# Minibinder design against a bacterial DUF3052 domain-containing protein

The site on this bacterial DUF3052 domain-containing protein posed a problem of mixed chemistry. A largely nonpolar stretch of strand lay among charged side chains, most of them positive, so a binder had to cover the one while accommodating the other. All structures and binding changes described here were predicted by computation, not observed in experiments.

Target sequence: MQIFATRLAELRAFAKKLPKHAAPNALLWISYPKKTSKTGSDLSRDVIREAMNSTGWRAVSIAAIDEVWSALRFRPAAHVGSRSKRGPG

Starting binder, 94 residues: SREFAEAFDDLLDALVAYLGELPMDFVDELERRFEAEPPPGGPADPAAFSDRAFRSAFASVAGRELPPDLRRRLAALIDADPAGFYRRLREKLQ

Co-folded model of the target and the binder:
């Protein structure tokens, strides 16, 4: 599952639609404009992480897509921070 | 320079190849060590500090030392711009 967002309102609307009980191997990519781009976006890596805190999804990795876009990969929080990070899940 | 920017991207690509991805735990540990640990006014030896902070952040997340090839790539980038290394790294990680 992947979305592109340029405004916090878009992200919040999407977050309301997220399932509360996601599968253990579920993943979500959120792409957003970099801070260094001059897109006028009110999104940033840390703004997105904070907005997602209430959804039960946690950012686990980041990717630079190009000079304008970055992406955060999210997973259900129940499968992050476990001692068995590489375990069966 | 263009050569420096390409070498920086090569380091990040090599890290992703080794780790499978660029983990947020690694990014958070980098930011903690580079932003919260330096003395007021910055470290006396920016190159040595940057090498230690990066290697320590990697080891904390990966559970092992930075591989020698990655260590050499890191050293080259730090030596090319010791005072600006973290600023450029942060730009890539935003």
């Amino acid at each position: 599952m992947q979305i592109f967002a340029t405004r916090l309102a878009e992200l919040r609307a999407f977050a309301k639609k997220l399932p509360k009980h996601a599968a253990p191997n579920a993943l979500l990519w959120i792409s957003y404009p970099k801070k260094t781009s001059k897109t006028g976006s009110d999104l940033s890596r840390d703004v997105i992480r904070e907005a997602m805190n209430s959804t039960g999804w946690r950012a686990v990795s980041i990717a630079a897509i190009d000079e304008v876009w970055s992406a955060l990969r999210f997973r259900p929080a129940a499968h992050v921070g476990s001692r068995s990070k590489r375990g069966p899940g | 320079s263009r050569e420096f920017a390409e070498a920086f991207d090569d380091l990040l690509d090599a890290l992703v190849a080794y780790l499978g991805e660029l983990p947020m735990d690694f990014v958070d540990e980098l930011e903690r060590r580079f932003e919260a640990e330096p003395p007021p006014g910055g470290p006396a030896d920016p190159a040595a500090f940057s090498d230690r902070a990066f290697r320590s952040a990697f080891a904390s997340v990966a559970g092992r030392e930075l591989p020698p090839d990655l260590r050499r790539r890191l050293a080259a980038l730090i030596d090319a711009d010791p005072a600006g290394f973290y600023r450029r790294l942060r730009e890539k990680l935003q």

In the starting model, binder Met24 lay against target Ala59 to Ile62, Leu72, Arg45 and Arg49. Binder residues 22 and 24 formed backbone hydrogen bonds with target Ile62 and Val60. Binder Glu21, Asp28 and Glu31 made salt bridges to target Arg73, Arg49 and Arg45, respectively. Every replacement below was made in the binder, and each variant was compared with the template, the best design up to that point.

Variant 1. Combining p.Glu21Asp, p.Met24Asp and p.Asp51Glu gave a large predicted loss. No reliable bound arrangement emerged. The variant shortened the loop acid that reached target Arg73 and put a charge at the packed position 24, while residue 51 had had no stable contact. The effects could not be separated.

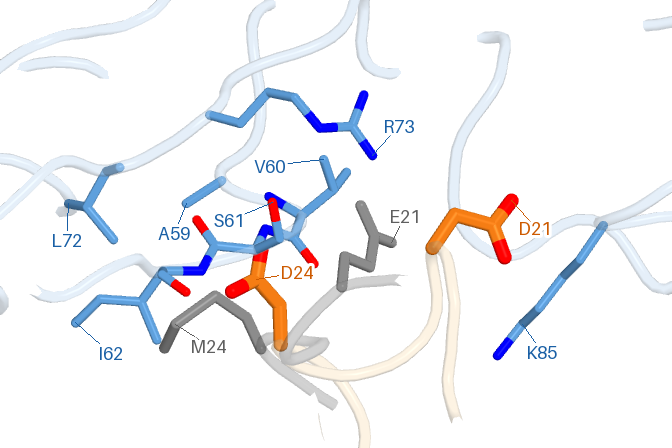
The p.Met24Asp and p.Glu21Asp replacements laid onto the template's pose near target Val60, Ile62 and Arg73, with old side chains gray, new ones orange and target residues blue. Dashes in these pictures mark polar contacts in a single prediction; only those that persist from model to model count as bonds in the text.

Variant 2. With p.Leu93Met, the binder was predicted to bind far worse. Leu93, in helix 5, had hydrogen-bonded to target Arg45 through its backbone. Methionine could do the same, so the contacts did not explain why the variant lacked a dependable pose.

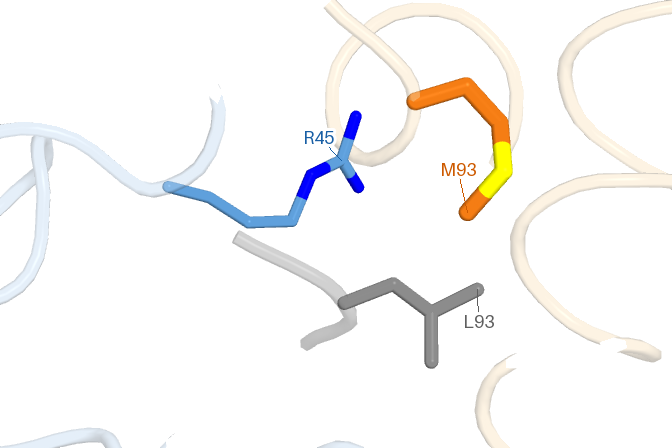
The p.Leu93Met replacement laid onto the template's pose beside target Arg45.

Variant 3. Together, p.Tyr18Glu, p.Met24Asp and p.Glu31Arg were expected to enhance affinity, and this became the template. In helix 2, Asp24 gave up some of methionine's packing but kept the backbone bond and formed salt bridges with target Arg45 and Arg49. Arg31 paired with target Asp46, despite lying near the like-charged Arg45. Position 18 had no steady contact before or after. The pose shifted, bringing binder Leu12 against target Arg45 and Ile62 and binder Asp13 against target Lys34, while the Leu93 bond disappeared. No single replacement could be credited.

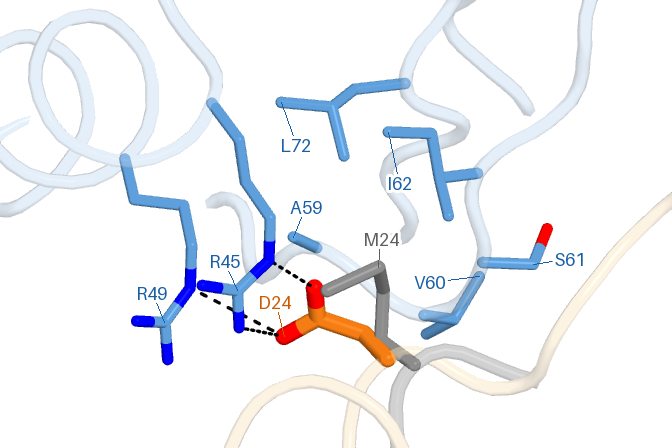
The p.Met24Asp replacement among target Arg45, Arg49, Val60 and Ile62.

Variant 4. The set p.Glu21Leu, p.Asp24Gly and p.Asp25Glu was far inferior by the score. Its placement on the target was uncertain. It removed the acids that had paired with target Arg73, Arg45 and Arg49, and lengthened the one serving target Arg58 and Arg83. Losing several charge pairs at once was a plausible cause.

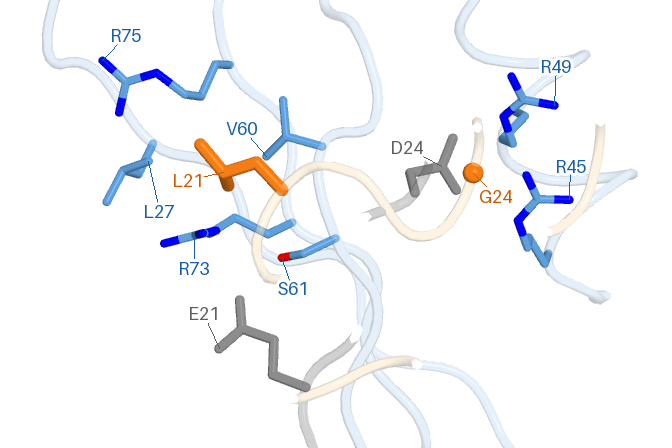
The p.Asp24Gly and p.Glu21Leu replacements laid onto the template's pose near target Arg45, Arg49 and Arg73.

Variant 5. A large predicted loss followed p.Val16Ile, p.Glu21Arg and p.Asp28Ala. Binder Val16 had rested on target Ala63 and Ala64, Glu21 had engaged target Ser61 and Arg73, and Asp28 had bridged target Arg45 and Arg49. Reversing one negative charge and deleting another probably suited this basic surface poorly, though the model found no firm pose to inspect.

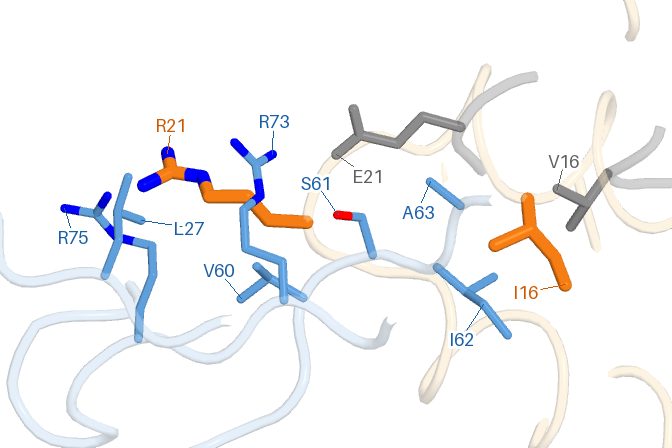
The p.Glu21Arg and p.Val16Ile replacements laid onto the template's pose near target Ser61, Ala63 and Arg73.

Variant 6. On its own, the reversion p.Arg31Glu was predicted to diminish binding sharply. No trustworthy complex was obtained. Glutamate had paired with target Arg45 in the starting design, but in the shifted pose it would presumably have faced target Asp46, turning attraction into repulsion.

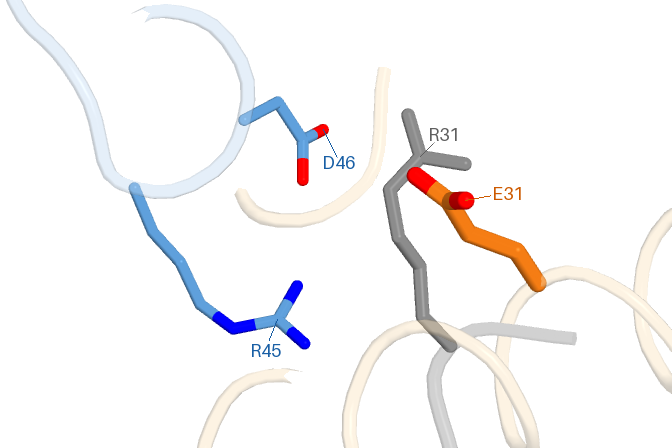
The p.Arg31Glu replacement laid onto the template's pose beside target Arg45 and Asp46.

Variant 7. The single replacement p.Asp24Leu was predicted to boost binding and was carried forward into a new template. Leucine gave up two salt bridges but packed against target Arg49, Ala59 to Ile62 and Leu72, keeping the backbone bond to Val60. Target Arg45 lost its contacts with binder Val27 and Asp28 but gained binder Asp9 as a partner. Covering the nonpolar patch was apparently worth more than the charge pairs at position 24.

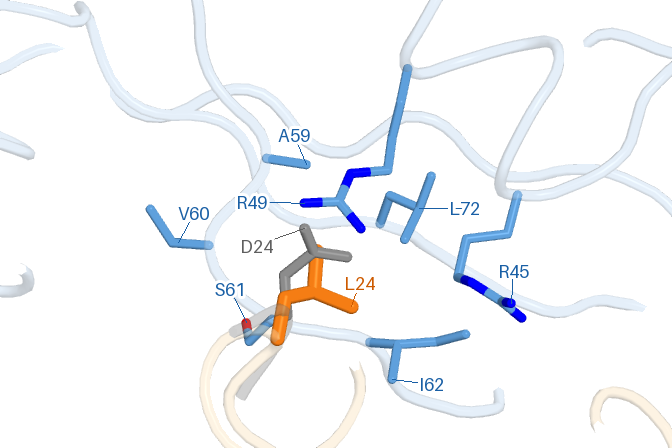
The p.Asp24Leu replacement against target Arg49, Val60, Ile62 and Leu72.

Variant 8. The binder carrying p.Asp13Glu, p.Leu24Tyr and p.Arg64Asp was expected to have much lower affinity. Tyr24 kept leucine's contacts and added packing and a hydrogen bond with target Arg45. Glu13 only grazed target Lys34 to Thr36, where aspartate had packed on Lys34, and binder position 64 stayed out of steady contact. The ring may have been too bulky, but the contacts did not single out a cause.

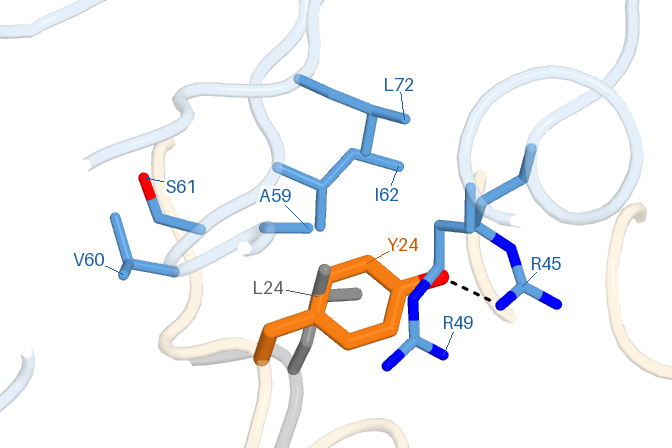
The p.Leu24Tyr replacement among target Arg45, Arg49, Ile62 and Leu72.

Variant 9. With p.Glu21Gln, p.Arg31Glu and p.Arg64Lys, the design was predicted to bind much worse. The model could not place it with confidence. Gln21 lacked the charge for the salt bridge to target Arg73, and Glu31 repeated the reversal near target Asp46. Either seemed a likelier cause than the conservative change at binder position 64.

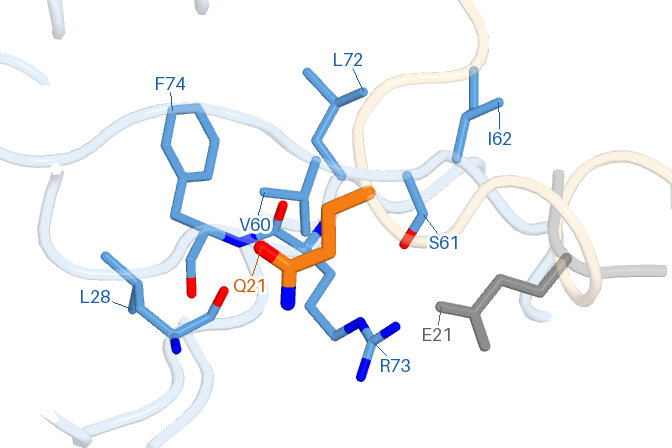
The p.Glu21Gln replacement laid onto the template's pose near target Ser61 and Arg73.

Variant 10. Predicted binding was essentially unchanged by p.Glu6Ala, and the template was kept. Glu6, in helix 1, had only brushed target Lys35, and Ala6 hydrogen-bonded to it through the backbone. This peripheral acid appeared dispensable.

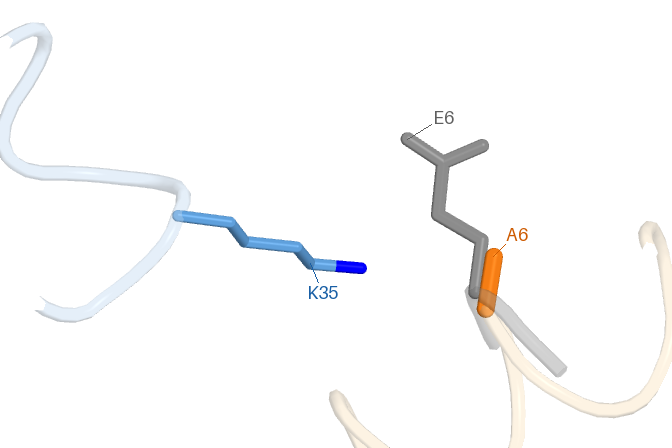
The p.Glu6Ala replacement beside target Lys35.

Variant 11. Adding a methyl group through p.Gly20Ala produced a large predicted loss. Gly20 had made only faint contact with target Ile62, yet the variant had no convincing pose. The loop carrying binder Glu21 and Leu22 may have needed a backbone conformation, or a close clearance, that glycine allowed.

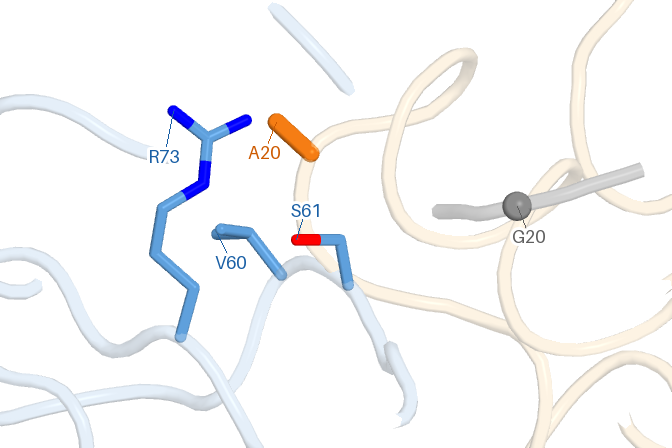
The p.Gly20Ala replacement laid onto the template's pose near target Val60, Ser61 and Arg73.

Variant 12. The p.Val16Trp design was greatly inferior by the score. Tryptophan still lay on target Ala63 and Ala64, and binder Asp13 gained a salt bridge to target Lys34, but binder Leu12 lost its packing on target Arg45 and Ile62. The large ring probably wedged helix 1 out of position.

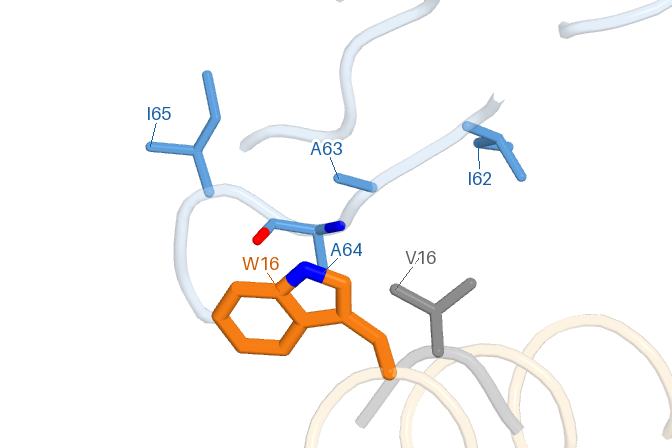
The p.Val16Trp replacement near target Ile62, Ala63 and Ala64.

Variant 13. The loop replacement p.Gly41Glu was expected to reduce affinity. Neither residue made a lasting contact with the target. Binder Leu12 again lost its packing, while binder Val16 picked up target Ile62. This suggested an indirect effect through the binder's fold.

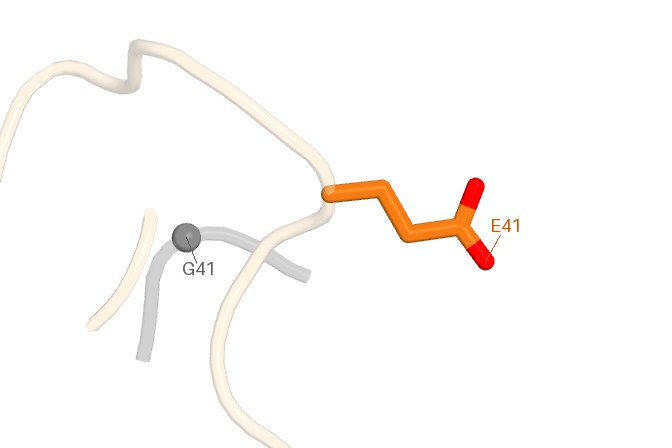
The p.Gly41Glu replacement, with the old binder laid onto the new pose and no target residue close enough to draw.

Variant 14. With p.Leu12Gln, the binder was predicted to bind about as well as the template, which stayed in place. Glutamine preserved the packing on target Arg45 and Ile62 and added a hydrogen bond to Arg45. That bond may have offset the cost of partly burying a polar amide.

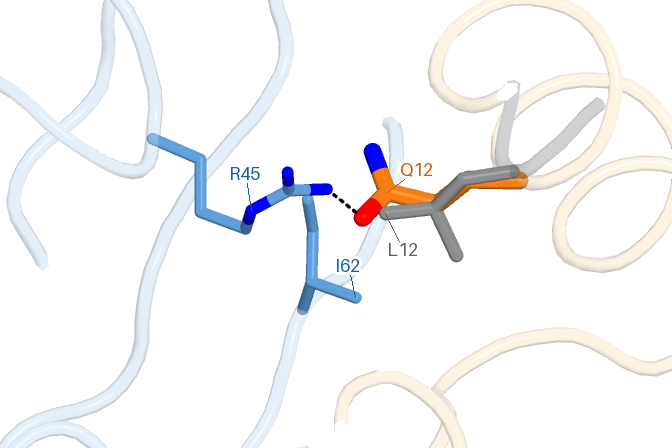
The p.Leu12Gln replacement beside target Arg45 and Ile62.

Variant 15. Jointly, p.Phe8Gln, p.Leu12Met and p.Glu65Asp were predicted to diminish binding severely. The bound arrangement became unreliable. Binder Phe8 had scarcely reached target Arg45, Leu12 had packed on target Arg45 and Ile62, and Glu65 had had no stable partner. Losing the aromatic ring might have loosened the binder's own core, but no replacement was isolated.

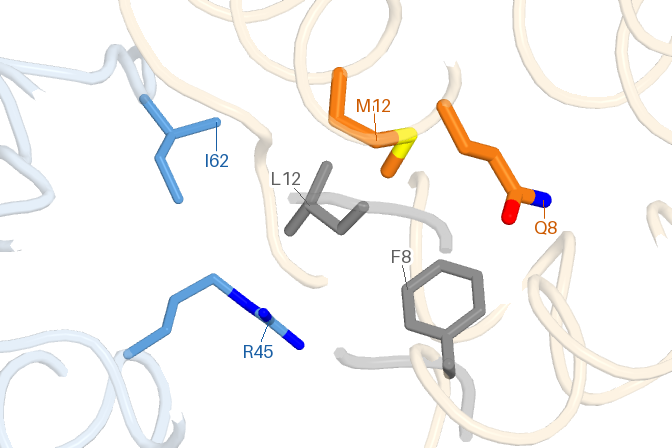
The p.Leu12Met and p.Phe8Gln replacements laid onto the template's pose near target Arg45 and Ile62.

Variant 16. The combination of p.Val16Leu, p.Asp25Glu and p.Ala57Tyr gave a predicted loss. Leu16 lay on target Ile62 and Ala63 instead of Ala63 and Ala64, and Glu25 lost aspartate's salt bridge to target Arg83. Binder position 57 remained out of steady contact. Binder Gly20 gained a backbone bond to target Ala64, which apparently did not make up for the lost bridge and another loss of Leu12 packing.

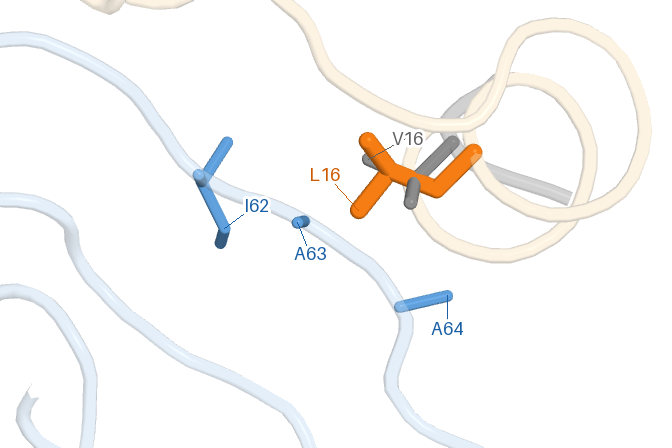
The p.Val16Leu replacement near target Ile62, Ala63 and Ala64.

Variant 17. Alone, p.Glu21Arg was predicted to bind far worse. No credible pose remained. Glu21 had hydrogen-bonded to target Ser61, packed on Ser61 and Ala63, and paired with target Arg73, which arginine would probably repel. This reversal could by itself have accounted for variant 5.

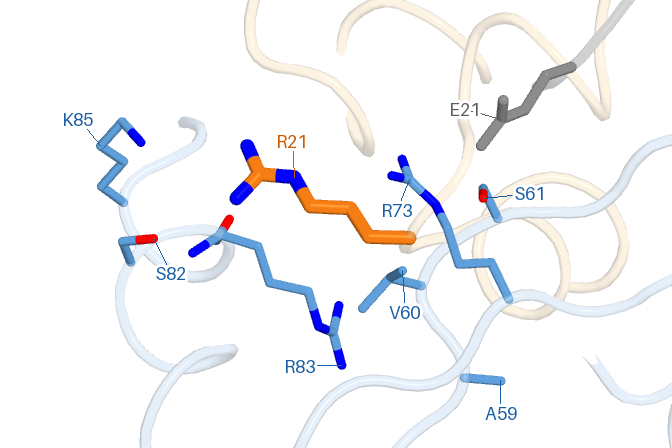
The p.Glu21Arg replacement laid onto the template's pose near target Ser61, Arg73 and Arg83.

The best design overall was variant 7, which differed from the start by p.Tyr18Glu, p.Met24Leu and p.Glu31Arg. It was predicted to bind better than the starting binder, with a confidently modelled interface.

Final sequence: SREFAEAFDDLLDALVAELGELPLDFVDELRRRFEAEPPPGGPADPAAFSDRAFRSAFASVAGRELPPDLRRRLAALIDADPAGFYRRLREKLQ

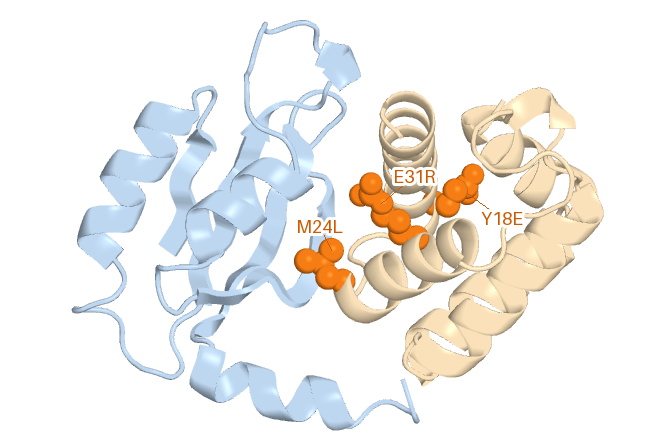
The whole final complex, with the target pale blue, the binder pale orange and side chains that differ from the start as orange spheres.

For this target, the predictions favored a nonpolar anchor surrounded by matched charges. Binder Leu24 covered the patch formed by target Ala59 to Ile62 and Leu72, while residues 22 and 24 hydrogen-bonded to the strand's backbone. Binder Asp9, Glu21, Asp25 and Asp28 met target Arg45, Arg73, Arg83 and Arg49, respectively, and binder Arg31 met target Asp46. Of these pairs, only those at 21 and 31 were tested by single replacements. In helix 1, the predictions favored a compact valine at 16 and accepted leucine or glutamine at 12 against target Arg45 and Ile62. They argued against reversing the charge at 21 or 31 in this pose, placing a bulky ring at 16, or replacing Gly20 or Gly41.